Mutating a nanobody against a bacterial winged helix protein

The target is a winged helix DNA-binding domain-containing protein from bacteria.

Target sequence: MVVNLFQNFNKAFESKVRLGIMSILMVNDNVDFSTLKDLLQVTDGNLASHSKALEELNYIKISKQFIGKKPNTTYEATEIGKKAFADHLNSLELLLKSNK

Starting nanobody, numbered sequentially along the chain: EVQLVESGGGLVQPGGSLRLSCAASGRISSDDLMAWYRQAPGKGRELVAGIGADGGTQYADSVKGRFTISRDNAKNTLYLQMNSLRPEDTAVYYCAAVIDGDDDDEDSDNGFTLYWGQGTLVTVSS

Structure prediction before any mutation:
């Protein structure tokens, strides 16, 4: 029986924005809103909705604080999120190997 | 919409105390960052104290140990207890709520919008 090639893909990472968020957070600790928005080239609302989706999955932690007199929002990957992303990358690697 | 109404300001002698209140209504959540700012004559607004969803607090160095920020989520009310007041504390005090921005919000600044109350005057004078 032929198995669906995408059966093991994590649906959270089917969005290029959520994939991009996790890619950045895998290698950077504690990235703020403006940096993440600039790297992804998305709107405020688009970043907010996708980051909330990842937070609801416990893949990222969103922190809010004041830096000086200005509010600031920062993002970091959780251990659960890091593992989920690594598993997704492994699924992509297995797909590549199966097509040789 | 968010509406913020401050109360509790007034005239007080140096060394005295005041408790400011801010009633919040509208689309505000216990997850939203809230703060007190102040503006003295001829100066810009400065952060006095902030409080987060987890109850974590931040204070300006000039008020640490004298001022206490708190919130009552059931009443949707923010407080500032001000003790050992000094003439330098004379200012209009503003309640602020930090709401996550969206595509519709032209005033979004780093992914948020600050909503302000009308302010309450605190005068510290002998």
């Amino acid at each position: 029986m032929v198995v669906n090639l995408f059966q093991n893909f994590n649906k959270a990472f089917e969005s290029k924005v959520r994939l991009g968020i996790m890619s950045i957070l895998m290698v950077n600790d504690n990235v703020d809103f403006s940096t993440l928005k600039d790297l992804l080239q998305v709107t405020d609302g688009n970043l907010a909705s996708h980051s909330k989706a990842l937070e609801e999955l416990n893949y990222i932690k969103i922190s809010k604080q004041f830096i000086g007199k200005k509010p600031n929002t920062t993002y970091e990957a959780t251990e659960i999120g890091k593992k989920a992303f690594a598993d997704h990358l492994n699924s992509l690697e297995l797909l590549l190997k199966s097509n040789k | 919409e968010v509406q913020l109404v401050e109360s509790g300001g007034g005239l007080v002698q140096p060394g005295g105390s005041l408790r400011l209140s801010c009633a919040a209504s509208g689309r505000i959540s216990s997850d939203d960052l809230m703060a007190w700012y102040r503006q003295a004559p001829g100066k810009g607004r400065e952060l006095v104290a902030g409080i987060g969803a987890d109850g974590g607090t931040q204070y300006a160095d000039s008020v640490k140990g004298r001022f206490t920020i708190s919130r009552d989520n059931a009443k949707n009310t923010l407080y500032l207890q001000m003790n050992s007041l000094r003439p330098e504390d004379t200012a209009v005090y503003y309640c602020a709520a930090v709401i996550d921005g969206d595509d519709d919000d032209e005033d979004s600044d780093n992914g948020f919008t600050l909503y302000w109350g009308q302010g309450t005057l605190v005068t510290v004078s002998s």

All structures and outcomes here are computed predictions, and none has been measured in an assay.

Q: In the starting nanobody, Asp31 in CDR1 goes to Tyr and Gln58 in CDR2 to Asn. Is the predicted effect on affinity positive, negative or null?

A: Negative. Asp31 only grazes target Lys64, while Gln58 lies against target Phe66 and hydrogen-bonds to its backbone. The mutant cannot be placed reliably on the target, so its contacts cannot show which mutation is responsible. The starting design remains the incumbent, the best so far and the parent of the next mutant.

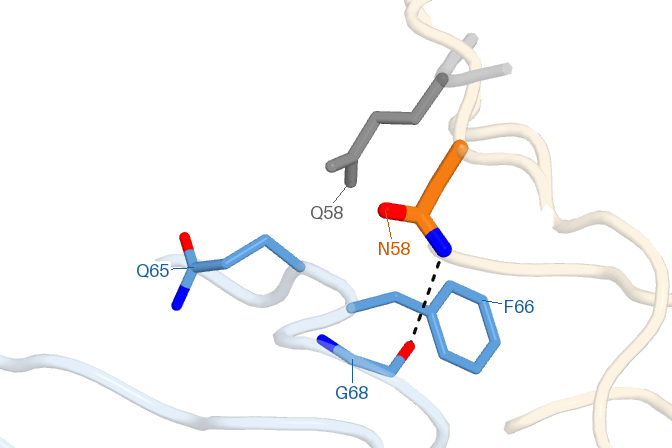
Gln58 to Asn near target Gln65, Phe66 and Gly68, with the old side chain gray, the new one orange and target residues blue. Here and below, any dashes link polar atoms that lie close in one sampled model; a bond that most other predictions lack is treated as absent in the text.

Q: How is the Leu33 to Phe mutant, in CDR1, predicted to bind compared with the incumbent?

A: More weakly, so Leu33 stays. The leucine nestles against target Lys64, Gln65 and Phe66 on a strand. No dependable complex emerges with phenylalanine, whose larger, rigid ring may not fit there.

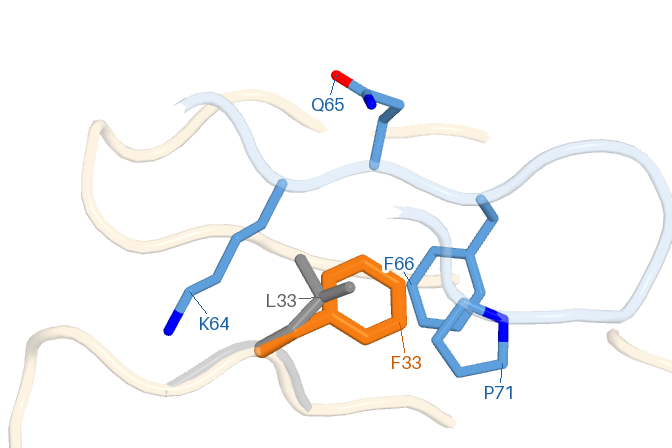
Leu33 to Phe, laid onto the incumbent's pose, with target Lys64, Gln65, Phe66 and Pro71.

Q: Is the Val98 to Phe mutant, in CDR3, predicted to bind worse than the incumbent?

A: No, they are comparable, and the incumbent stands. Valine rests on target Pro71, and phenylalanine reaches target Phe66 as well. Binder Leu33, Asn110 and Phe112 also gain contacts, but framework residues Ala35 and Leu47 leave target Phe66, and binder Tyr37 loses its hydrogen bond to the backbone of target Lys69. The gains and losses plausibly cancel.

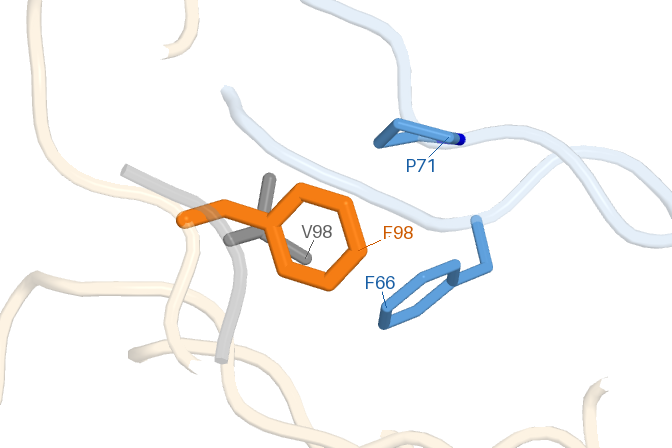
Val98 to Phe with target Phe66 and Pro71.

Q: Evaluate Asn110 to Phe with Gly111 to Ala, both in CDR3: better binder, worse binder or equivalent?

A: A worse binder by prediction, and the pair is dropped. Both original residues brush target Phe33, and Gly111 also skims target Asp44. The mutant's placement is uncertain. Added bulk or lost glycine flexibility could be the cause.

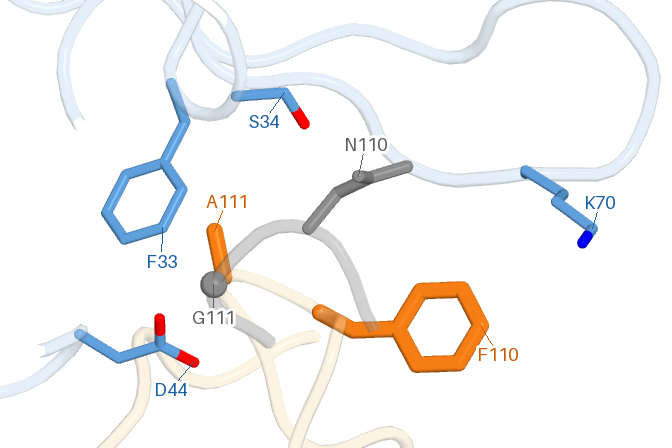
Asn110 to Phe and Gly111 to Ala with target Phe33, Ser34, Asp44 and Lys70.

Q: Is Ser108 to Asn, in CDR3, harmful or helpful to the modelled complex?

A: Neither; it is roughly neutral and is not kept. Serine hydrogen-bonds to target Asp44, whereas asparagine hardly meets it. That bond therefore seems to contribute little.

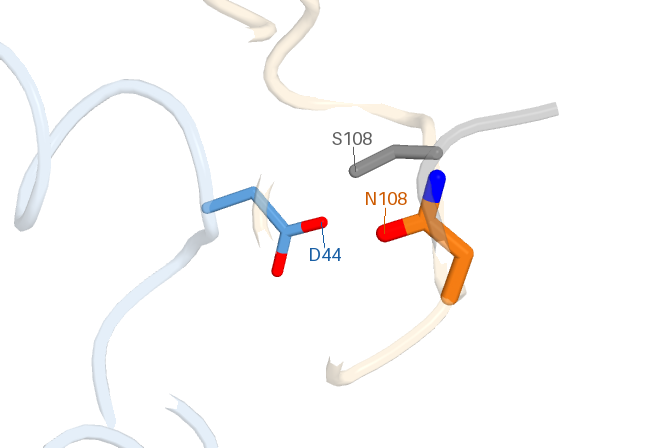
Ser108 to Asn beside target Asp44, with the old binder laid onto the new pose.

Q: Is the predicted effect on affinity of Ser108 to Asn with Gly111 to Leu positive, negative or null?

A: Negative, so neither is adopted. The incumbent's CDR3 passes target Phe33 and Asp44 here, and the mutant has no trustworthy bound structure. Since Asn108 alone is neutral, the loss points to Leu111. Both mutants that replace Gly111 fare worse, suggesting a need for glycine's small size or backbone freedom.

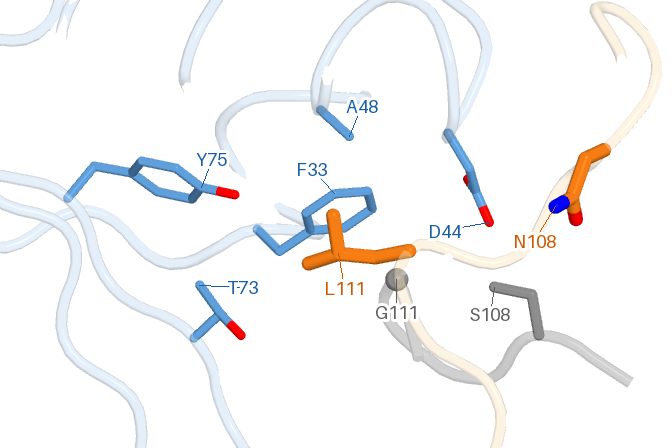
Ser108 to Asn and Gly111 to Leu, laid onto the incumbent's pose, with target Phe33, Asp44, Ala48, Thr73 and Tyr75.

Q: Describe how the mutant with Asp31 to Tyr and Gln58 to Met is expected to bind relative to the incumbent.

A: It is expected to bind more weakly and is set aside. Methionine cannot reproduce the glutamine's hydrogen bond to the backbone of target Phe66, though the new contacts are too uncertain to read. Tyr31, replacing a residue near target Lys64, is common to both losing pairs involving position 58, but is not tested alone.

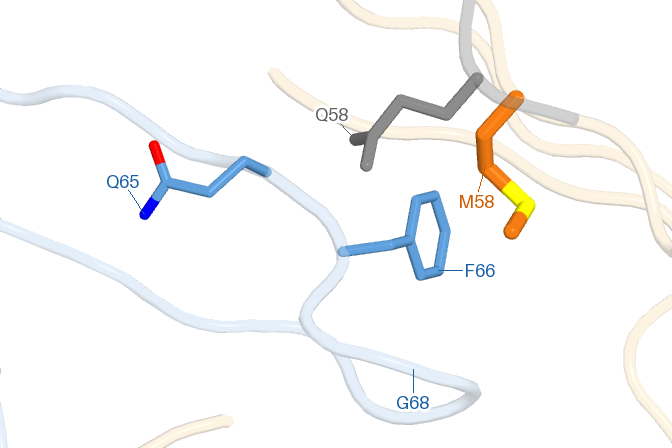
Gln58 to Met with target Gln65, Phe66 and Gly68.

Q: Is the Gly101 to Pro mutant, in CDR3, predicted to bind worse than the incumbent?

A: No, better, and it becomes the incumbent. Glycine scarcely reaches target Ala48, while proline sits against both Asp44 and Ala48 on a target helix. Its ring probably adds packing and steadies the loop. Binder Asp31 gains a salt bridge to target Lys52 and binder Asp103 a hydrogen bond to target Ser49, although binder Asp107 now approaches the like charge of target Asp44.

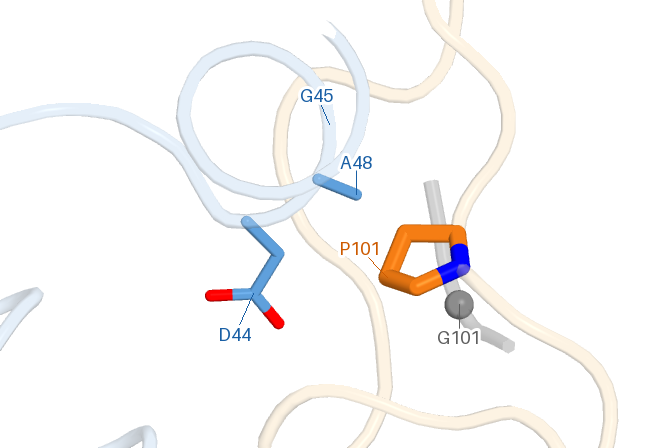
Gly101 to Pro with target Asp44, Gly45 and Ala48.

Q: Evaluate Gly50 to Ser in CDR2 with Asp105 to Thr and Asp107 to Ile in CDR3: better, worse or equivalent?

A: A worse predicted binder, so all three are discarded. Gly50 lightly touches target Phe66, Asp105 has no stable partner, and Asp107 lies near target Asp44. Removing that repulsion might be expected to help, yet no convincing complex forms in the model. The contacts do not explain the loss.

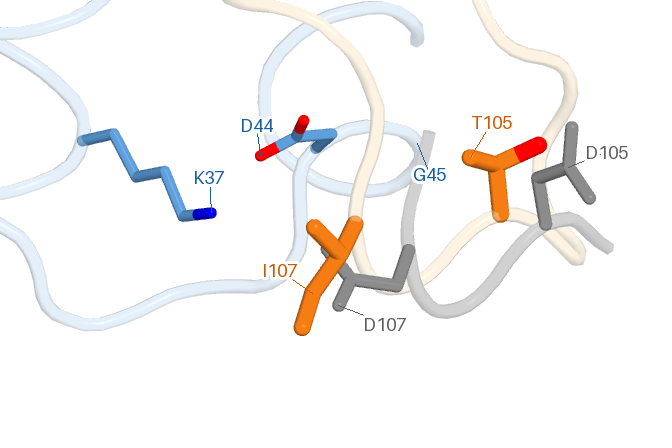
Asp107 to Ile and Asp105 to Thr with target Lys37, Asp44 and Gly45.

Q: Is Asp103 to Glu, in CDR3, harmful or helpful to the predicted complex?

A: Roughly neutral, leaving the incumbent in place. Glutamate keeps the charge and the hydrogen bond to target Ser49. Its longer chain also leans on that serine, to no evident benefit.

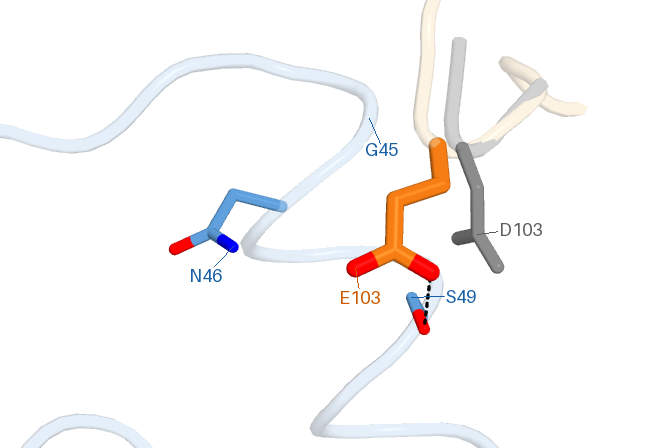
Asp103 to Glu with target Gly45, Asn46 and Ser49.

Q: Is the computed effect of Asp32 to Tyr, in CDR1, on affinity positive, negative or null?

A: Negative, and Asp32 is retained. The aspartate forms a salt bridge with target Lys64, whereas the uncharged tyrosine finds no lasting contact. Losing that charge pair is the likely cost.

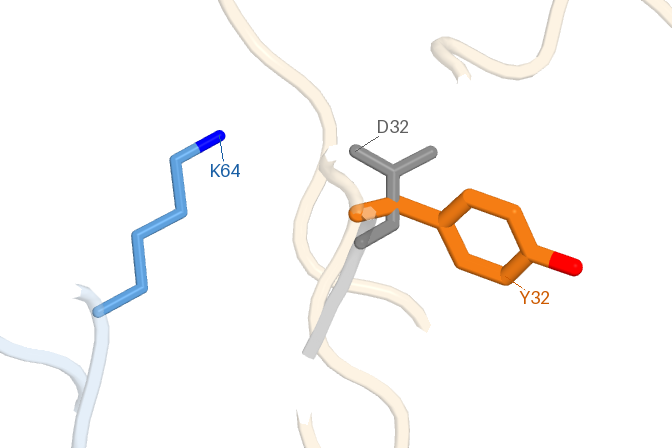
Asp32 to Tyr with target Lys64.

Q: How does the Leu33 to Trp mutant compare with the incumbent in predicted binding?

A: It is predicted to bind more weakly and is rejected. Leucine still lies along target Lys64, Gln65 and Phe66, and tryptophan, like phenylalanine, leaves the binder without a well-defined position. This CDR1 site appears to suit an aliphatic side chain better than a large ring.

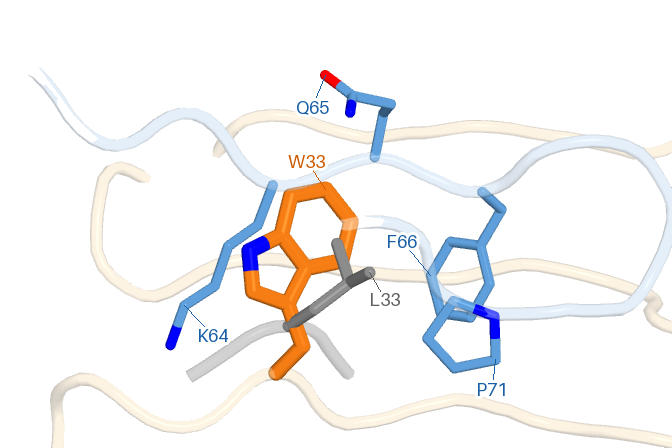
Leu33 to Trp with target Lys64, Gln65, Phe66 and Pro71.

Q: Is the Asn110 to His mutant, in CDR3, expected to bind worse than the incumbent?

A: No, they are comparable, and Asn110 stays. Asparagine grazes target Phe33, and histidine makes only glancing contact with target Phe33 and Asp44. The salt bridge from binder Asp32 to target Lys64 disappears without a clear penalty, so its loss may not wholly explain the Tyr32 result.

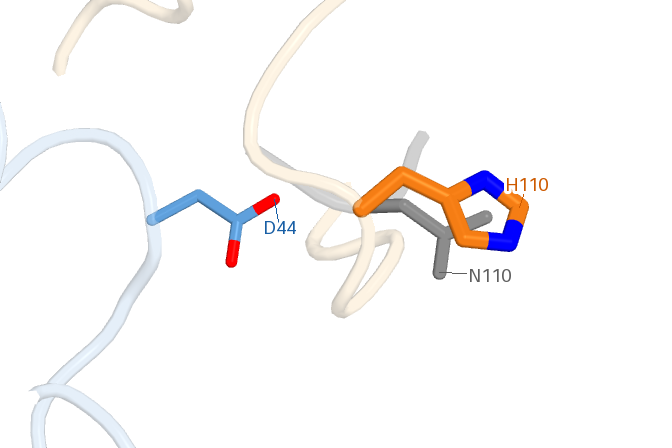
Asn110 to His with target Asp44.

Q: Evaluate Gln58 to Asn in CDR2 with Val98 to Phe in CDR3: better, worse or equivalent?

A: A better predicted binder, and the new incumbent. The shorter Asn58 stays against target Phe66 but hydrogen-bonds to the backbone of target Gly68 instead. Phe98 spans target Phe66 and Pro71, a nonpolar surface suited to an aromatic ring.

Elsewhere, CDR3 gains contacts with target Thr43 and Gly45 and sheds the repulsion at its Asp107, while binder Asp31 loses its salt bridge and Tyr37 its hydrogen bond. Phe98 alone is neutral in the starting design, but Pro101 is now present, so neither mutation can take sole credit.

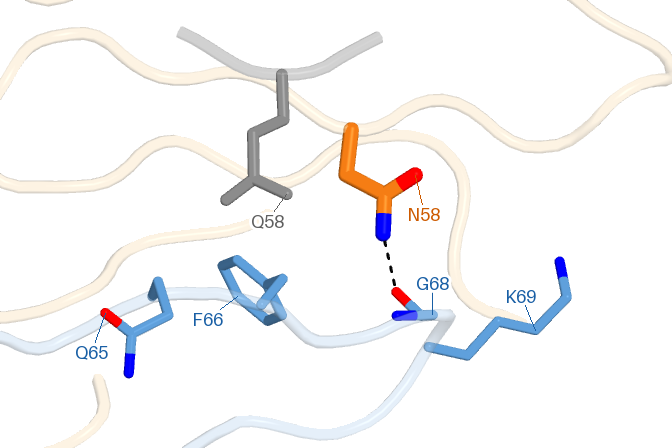
Gln58 to Asn with target Gln65, Phe66, Gly68 and Lys69.

Q: Is Ala53 to Pro, in CDR2, harmful or helpful to the modelled complex?

A: Helpful, and it is carried forward. Alanine has no consistent contact, whereas proline presses against target Lys64, plausibly along the lysine's nonpolar stem. Binder Asp31 also regains its salt bridge with target Lys52 and hydrogen-bonds through its backbone to target Lys64.

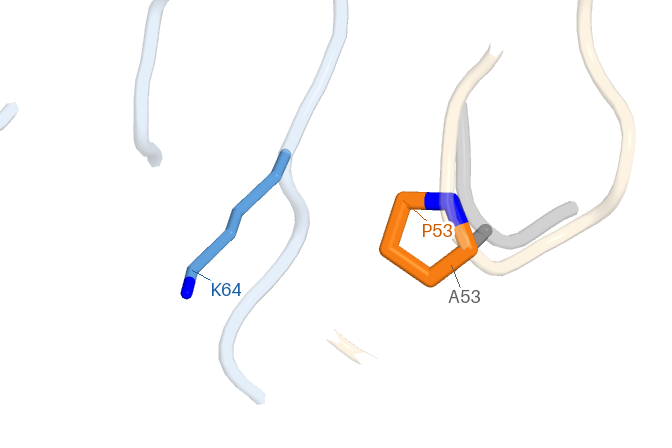
Ala53 to Pro with target Lys64.

Q: In CDR3, Asp103 to Glu, Ser108 to Ala and Thr113 to Val come together. Is the predicted effect on affinity positive, negative or null?

A: Positive, and all three are kept. Asp103 hydrogen-bonds to target Thr43, Asn46 and Ser49, whereas Glu103 only skims that region. Ala108 gives up serine's hydrogen bond but still rests on target Asp44, which now bonds to the backbone of binder Gly111. Position 113 has no regular contact before or after, and binder Asp105 and Glu106 lose contacts. CDR3 may settle better around target Asp44, but the contacts do not clearly explain the gain, and no mutation is isolated.

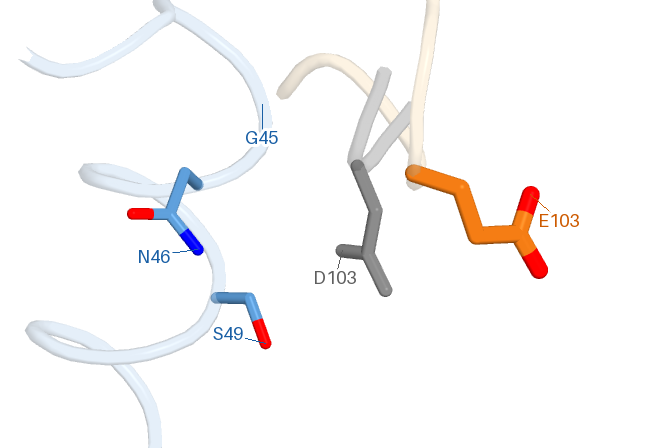
Asp103 to Glu with target Gly45, Asn46 and Ser49.

This mutant is the best design overall and is predicted to bind far better than the start, with a confidently modelled interface. It carries Ala53 to Pro, Gln58 to Asn, Val98 to Phe, Gly101 to Pro, Asp103 to Glu, Ser108 to Ala and Thr113 to Val.

Final sequence: EVQLVESGGGLVQPGGSLRLSCAASGRISSDDLMAWYRQAPGKGRELVAGIGPDGGTNYADSVKGRFTISRDNAKNTLYLQMNSLRPEDTAVYYCAAFIDPDEDDEDADNGFVLYWGQGTLVTVSS

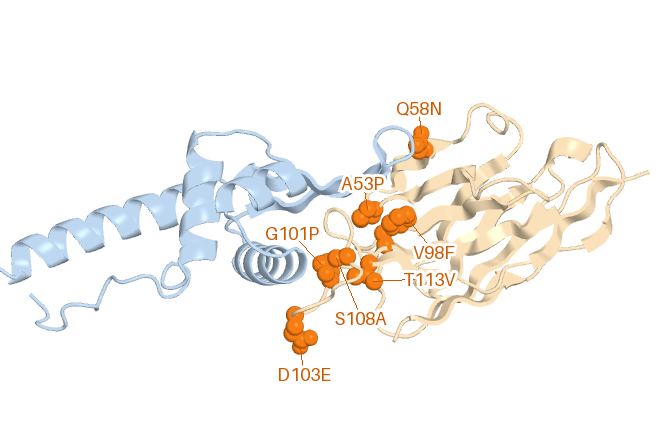
The whole final complex, with the target pale blue, the binder pale orange and side chains that differ from the start as orange spheres.

The predictions favor a binder that covers two patches. On the target's strands, Phe66 and Pro71 take nonpolar partners, supplied by binder Leu33 and Phe98, with Phe112 also on the proline. The short amide of binder Asn58 bonds to the neighboring loop backbone. Target Lys64 takes negative charge from binder Asp32 and Asp100, a backbone bond from Asp31 and packing from Pro53. On the target's helix around Asp44 and Ala48, the predictions favor compact binder residues, Pro101 and Ala108, with backbone hydrogen bonds from Asn110 and Gly111.

The two prolines have the clearest support, since each improves the prediction as a single mutation. The predictions argue against large aromatic side chains at binder position 33 and tyrosine at 32 and, less certainly, against tyrosine at 31 or replacing Gly111.